How does a small helical protein grip a surface built mostly of β-strands? At this site on a porin family protein from Paracoccaceae, glycines leave shallow hollows among leucines and aromatic rings, with polar groups nearby. A binder has to match both the relief and the chemistry.

The target sequence: MKKALLAGAFVLAAGAAHAGDWTGGYVGAGLGYGVVDVSNNVPGGEDYMFGLHGGYRYDFGDWVVGGELEYDWSDIDVANNTVTLDNVSRLKLNLGYDFGPGMSYLIVGAAEAYTSGLGDDSGYLYGIGAAYQVTEQWIVSGEVLQHDFDDFNASGLDVEATTVNFRASFRF

The starting design, a 71-residue minibinder: MSSEEVVEMYRELAREFAKQGNYDGAGFTLLMAALATGDEDLYDEAEEYLEKDPDDPPNRWFLRVLRFIRN

Predicted starting complex, target first:
Amino acid sequence: MKKALLAGAFVLAAGAAHAGDWTGGYVGAGLGYGVVDVSNNVPGGEDYMFGLHGGYRYDFGDWVVGGELEYDWSDIDVANNTVTLDNVSRLKLNLGYDFGPGMSYLIVGAAEAYTSGLGDDSGYLYGIGAAYQVTEQWIVSGEVLQHDFDDFNASGLDVEATTVNFRASFRF
Amino acid sequence: MSSEEVVEMYRELAREFAKQGNYDGAGFTLLMAALATGDEDLYDEAEEYLEKDPDDPPNRWFLRVLRFIRN
Repeated sequence: MKKALLAGAFVLAAGAAHAGDWTGGYVGAGLGYGVVDVSNNVPGGEDYMFGLHGGYRYDFGDWVVGGELEYDWSDIDVANNTVTLDNVSRLKLNLGYDFGPGMSYLIVGAAEAYTSGLGDDSGYLYGIGAAYQVTEQWIVSGEVLQHDFDDFNASGLDVEATTVNFRASFRF
Repeated sequence: MSSEEVVEMYRELAREFAKQGNYDGAGFTLLMAALATGDEDLYDEAEEYLEKDPDDPPNRWFLRVLRFIRN
């Protein structure tokens, strides 16, 4: 009978493997929800957003560094419908940890907001995300981002935007 | 689906944006594909779309980013 003891040794060797290599380029699309807060008791707003993104990641084994561009379309009305957030562009830097088929990551970057009624301005963004490799070519991810725009277009108003995004990406 | 098929699909998407006069969408579509692949031809194509309306604020921002990445 002693063959069962030999099978146990193979299980230990198999359990040490760590799967996942996140290195590569990707493009994709996402759906999100944005909440905009304005200073000085100016009313904010919230609505859905749709966007496109593309980027590149490099996986050092445990740590993953990446860069990404993203462009969202929205119709978020603020200031009693006198200002509309039409688009947001984002340049992101990601630092993540490789858990195999999944990863989690920190995000920092720059954003540009494009409005009807208040013009355009630059701001900073930061947040967190998680991604999962559904297949060899397809990734799903979720992100929560905070954006800060100080003194928006010299208006005296500070604008903050919080977004939650769910995304699907094709990996090259 | 192959990488080449995805890139060509993105070229078609950019052409559809451009037919509607949406050069920010067209240019960004190819800019992100260029970033993802490292393909210099896609950077050139993205820049060409963005330059059709270079004073539009998203296009100005995308051109600055594109030129920063390529340096």

All structures and binding effects here are computed, and none has been measured. Mutations are always in the binder, and each design is made from and compared with the incumbent, the best design so far.

Binder P58, in helix 4, rests against target Y71 and Y114. What does P58V do?

Prediction: A large loss, with no reliable bound arrangement. Proline's compact ring may suit these tyrosines, or its constrained backbone may shape the helix.

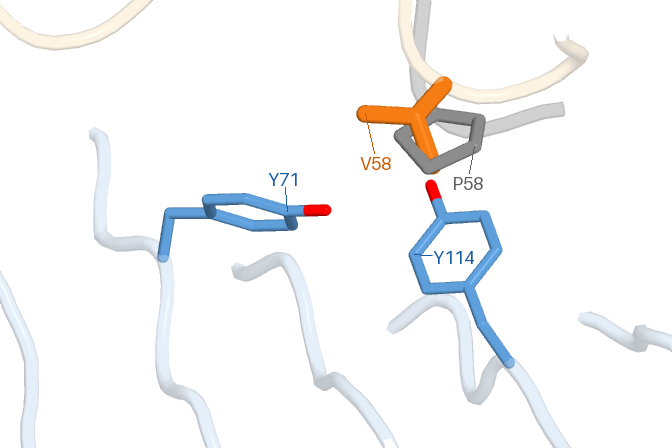
P58V near target Y71 and Y114, with the old side chain gray, the new one orange and target residues blue. Here and below, any dashes link polar atoms that lie close in one sampled model; only those that persist from model to model count as bonds in the text.

Binder F17, in helix 1, touches target W73, while I69, in helix 4, grazes target L69. How does F17W/P58F/I69F, which also replaces the proline, fare?

Prediction: It is expected to be a much weaker binder, and its placement is uncertain. Every mutation adds bulk, so crowding is plausible, but none can be singled out.

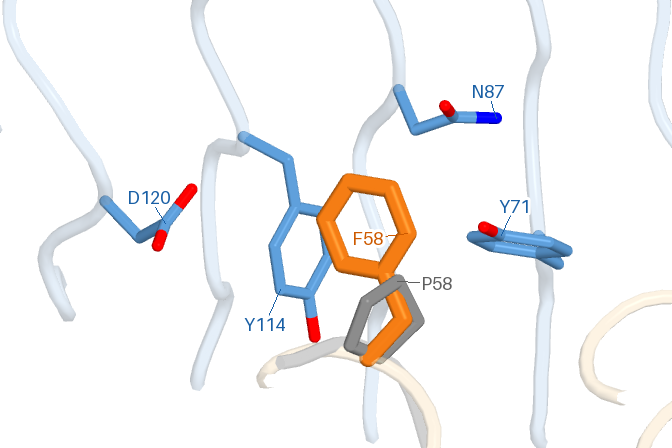
P58F overlaid on the incumbent's pose, with target Y71, N87, Y114 and D120.

What follows from I69V, which shortens the side chain grazing target L69?

Prediction: It is predicted to be harmful. Valine makes no lasting target contact. Binder M32 and W61 now reach target L69, but binder L31 loses it, and contacts with target L52 and G55 lapse. Isoleucine may help position its neighbors.

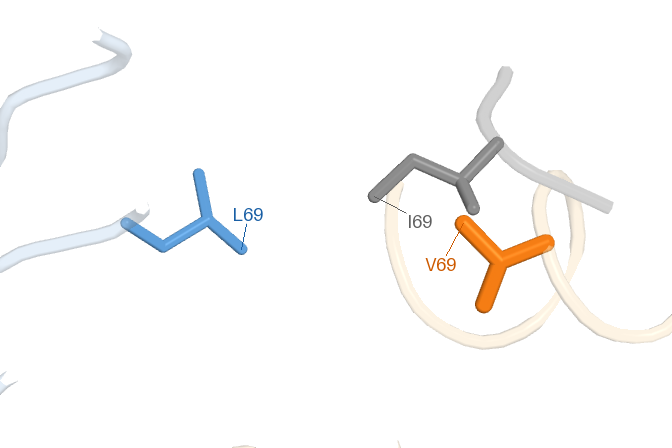
I69V beside target L69.

Binder V6 touches target F170 and F172. In helix 2, M32 lies over target L52, H53 and G54, and A36 meets target G25, Y26 and F172. What about V6I/M32L/A36Y?

Prediction: Binding is predicted to be far weaker, and no dependable complex emerges. Tyrosine may overfill the alanine's space, though the other mutations could contribute.

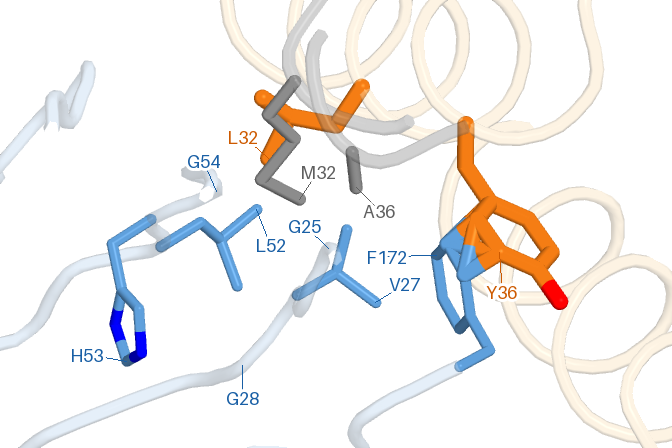
A36Y and M32L with target G25, V27, G28, L52, H53, G54 and F172.

Binder W61, in helix 4, spans target S89, R90, L91 and E112. What is the effect of W61F?

Prediction: This design is expected to be a weaker binder. Phenylalanine retains only target S89, and binder L35 loses target G55. The smaller ring probably covers too little of the strands.

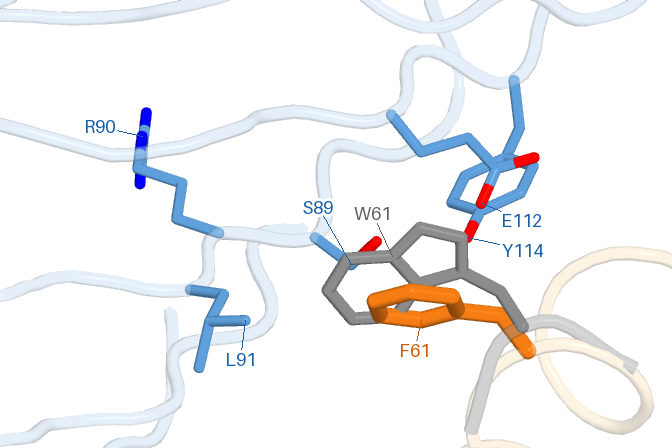
W61F with target S89, R90, L91, E112 and Y114.

Binder F62, in helix 4, contacts target Y71 and S89, while V6 meets the target's phenylalanines and F17 its W73. Where does V6W/F17Y/F62V lead?

Prediction: To a large predicted loss, without a credible docking position. Crowding at position 6 or a gap at 62 could be responsible, but the effects cannot be separated.

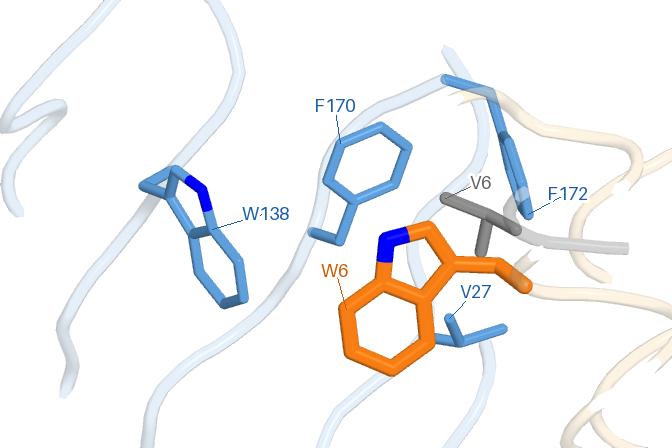
V6W with target V27, W138, F170 and F172.

F17D replaces the ring touching target W73 with a short, negatively charged side chain. What happens?

Prediction: The design is predicted to bind far more tightly and becomes the incumbent. Aspartate has no persistent target contact, so no new interaction explains the gain. Perhaps a bulky ring here hinders the seating of the rest of the binder.

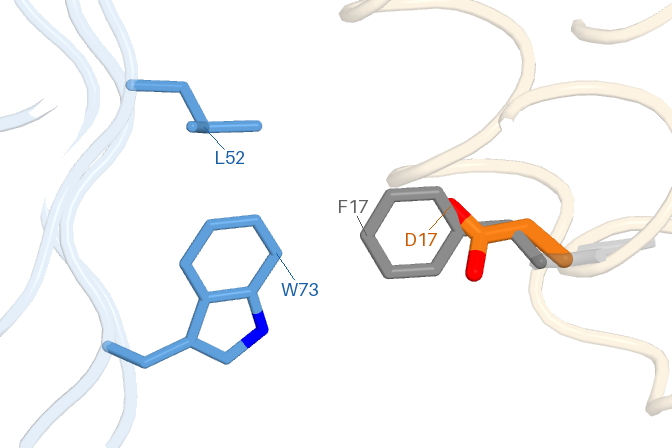
F17D with target L52 and W73.

With D17 in place, binder W61 keeps its contacts and also hydrogen-bonds to target E112. How does W61F fare in this setting?

Prediction: It is again predicted to be harmful. Phenylalanine touches target S89 and E112 but misses R90 and L91. It also lacks the indole NH, which probably adds to the cost.

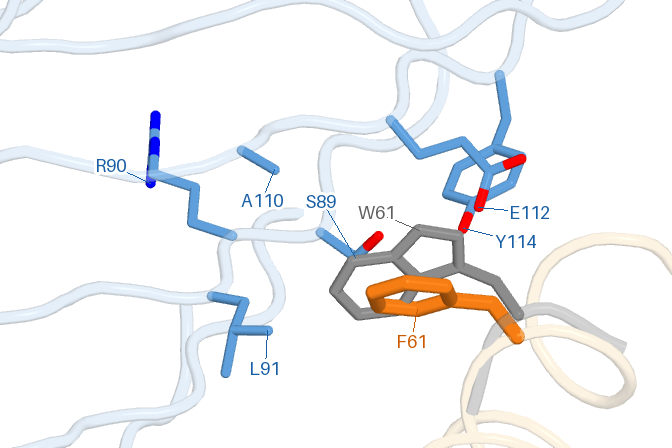
W61F with target S89, R90, L91, A110, E112 and Y114.

Binder F28, in helix 2, sits among target L52, L69, E70 and Y71. What does F28D do?

Prediction: It brings a large predicted loss, and the binder shifts. Aspartate touches target Y71 and hydrogen-bonds to S89, while binder Y10 bonds to the target backbone. However, binder D24 loses its hydrogen bond to target Y71, and binder P57 leaves target Y114 and D120. The new polar contacts apparently cannot replace a ring between leucines.

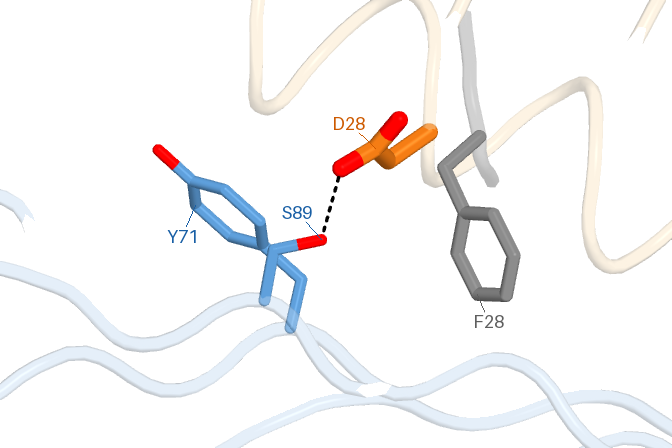
F28D with target Y71 and S89, the old binder overlaid on the new pose.

Binder A36 lies against target G25, Y26 and F172. What is the result of A36M?

Prediction: Expect a much weaker binder, in a shifted position. Methionine reaches target V27, F170 and F172, while binder S3 and V7 lose F172 and binder M1 loses its hydrogen bond to target Q137. As with tyrosine earlier, the side chain may be too large for the space over the target's glycine.

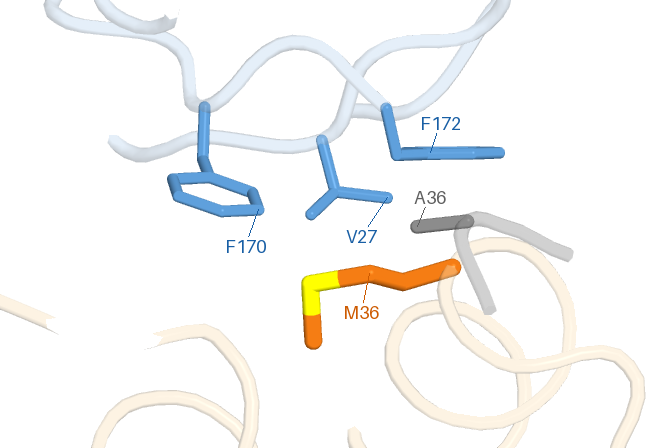
A36M with target V27, F170 and F172, the old binder overlaid on the new pose.

Binder M1, in the terminal loop, hydrogen-bonds through its backbone to target Q137. What does M1Y change?

Prediction: It is predicted to be harmless but no real help, so the incumbent stays. The bond survives, presumably because it does not involve the side chain.

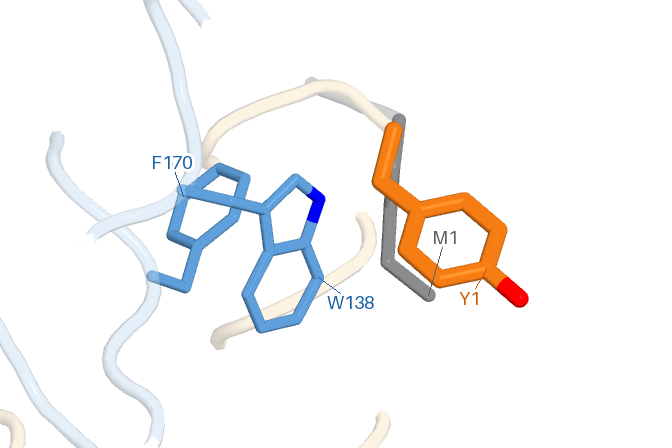
M1Y with target W138 and F170.

Binder S3, early in helix 1, touches target F172. How does S3Y compare?

Prediction: It is predicted to bind far more weakly. Tyrosine still touches target F172, but binder V7 no longer does. Binder M32 gains target V27 and binder R60 forms a salt bridge with target D120, evidently without compensating. The ring may disturb the close fit of helix 1.

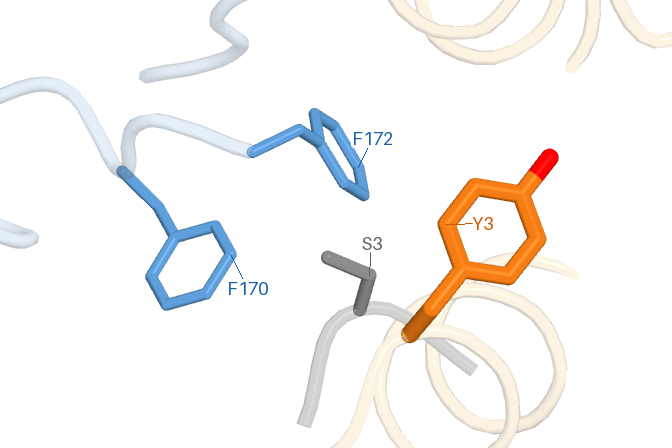
S3Y with target F170 and F172.

I69Q puts an amide where isoleucine brushes target L69. What follows?

Prediction: A large predicted loss. Glutamine holds no target contact, and binder L35 loses target G55, as it did with valine. These small changes hardly explain the size of the effect, though isoleucine may support the binder's own packing.

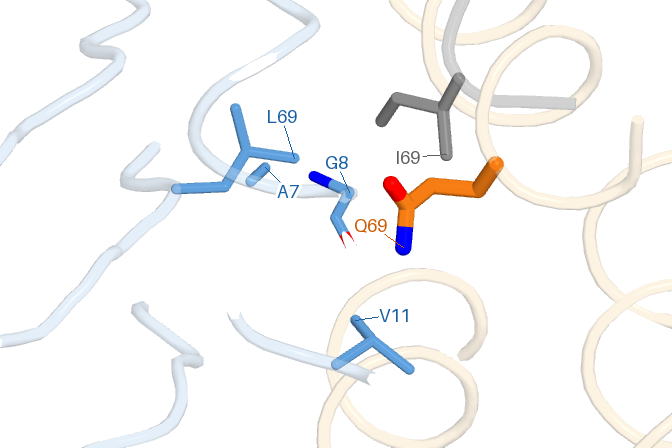
I69Q with target A7, G8, V11 and L69.

Binder Q20, in helix 1, has no regular target contact, W61 covers target S89, R90, L91 and E112 and bonds to the last, and F62 meets target Y71 and S89. What does Q20R/W61F/F62H do?

Prediction: It gives a predicted gain and becomes the incumbent. R20 stays clear of the target, F61 touches target S89 and E112, and H62 keeps target Y71 while hydrogen-bonding to S89. Since W61F alone was unfavorable, its partners may offset or alter its effect. The histidine's bond is a plausible contributor, but no design isolates it.

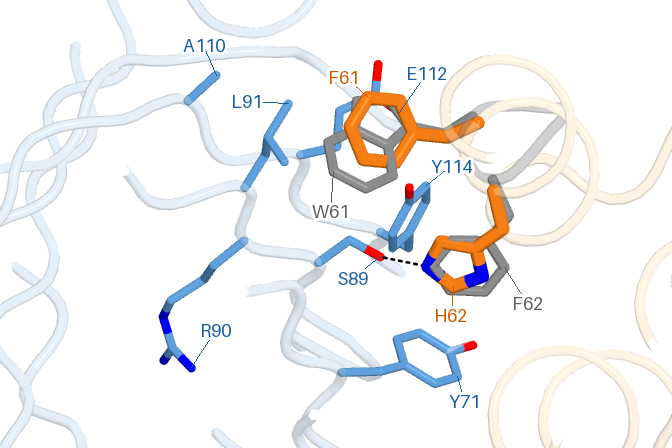
W61F and F62H with target Y71, S89, R90, L91, A110, E112 and Y114.

Binder Y10, in helix 1, leans on target V27. What comes of Y10T?

Prediction: The design is expected to be a stronger binder, and the mutation is kept. Threonine makes no sustained target contact, and binder M32 and L35 lose target G54 and G55, respectively. The contacts therefore do not explain the gain, though removing bulk may ease the fit.

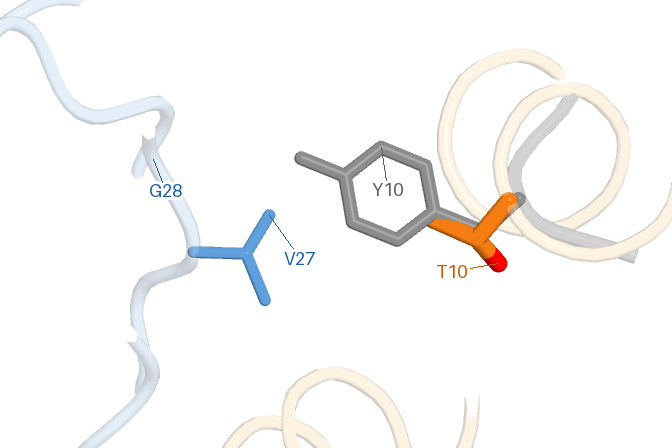
Y10T with target V27 and G28.

Binder G25, in helix 2, skims target W73, P58 meets target Y71 and Y114, and H62 touches target Y71 and bonds to S89. How does G25Y/P58Y/H62W fare?

Prediction: It is predicted to be very harmful, leaving the binding position unresolved. The large rings may crowd the interface. Every design lacking P58 has fared badly, but the blame here cannot be divided.

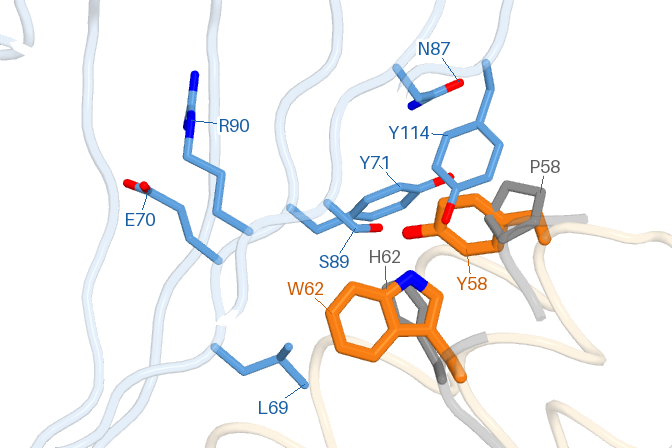
H62W and P58Y overlaid on the incumbent's pose, with target L69, E70, Y71, N87, S89, R90 and Y114.

The best design overall carries Y10T/F17D/Q20R/W61F/F62H. It is predicted to bind far more tightly than the start, with a confidently modelled interface.

Its sequence: MSSEEVVEMTRELAREDAKRGNYDGAGFTLLMAALATGDEDLYDEAEEYLEKDPDDPPNRFHLRVLRFIRN

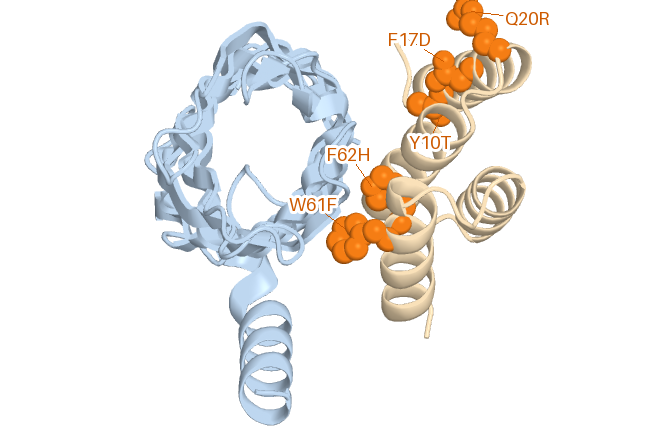
The final complex, with the target pale blue, the binder pale orange and side chains that differ from the start as orange spheres.

The predictions favor a binder whose helix 2 lays hydrophobic side chains across the strands: F28 among target L52, L69 and Y71, with L31, M32 and L35 alongside and D24 hydrogen-bonding to target Y71. Around target F172 they favor small side chains, notably binder S3 and A36, while the side chain at position 1 seems to matter little.

In helix 4, they favor P58 against target Y71 and Y114, and isoleucine at 69 despite its scant contact. Position 61 prefers tryptophan when changed alone, although phenylalanine is accepted alongside R20 and H62, whose ring touches target Y71 and bonds to S89. At binder positions 10 and 17, smaller polar residues do better than the original aromatics. The changes to avoid are bulk at 3 or 36, aspartate at 28, and replacing P58 or I69.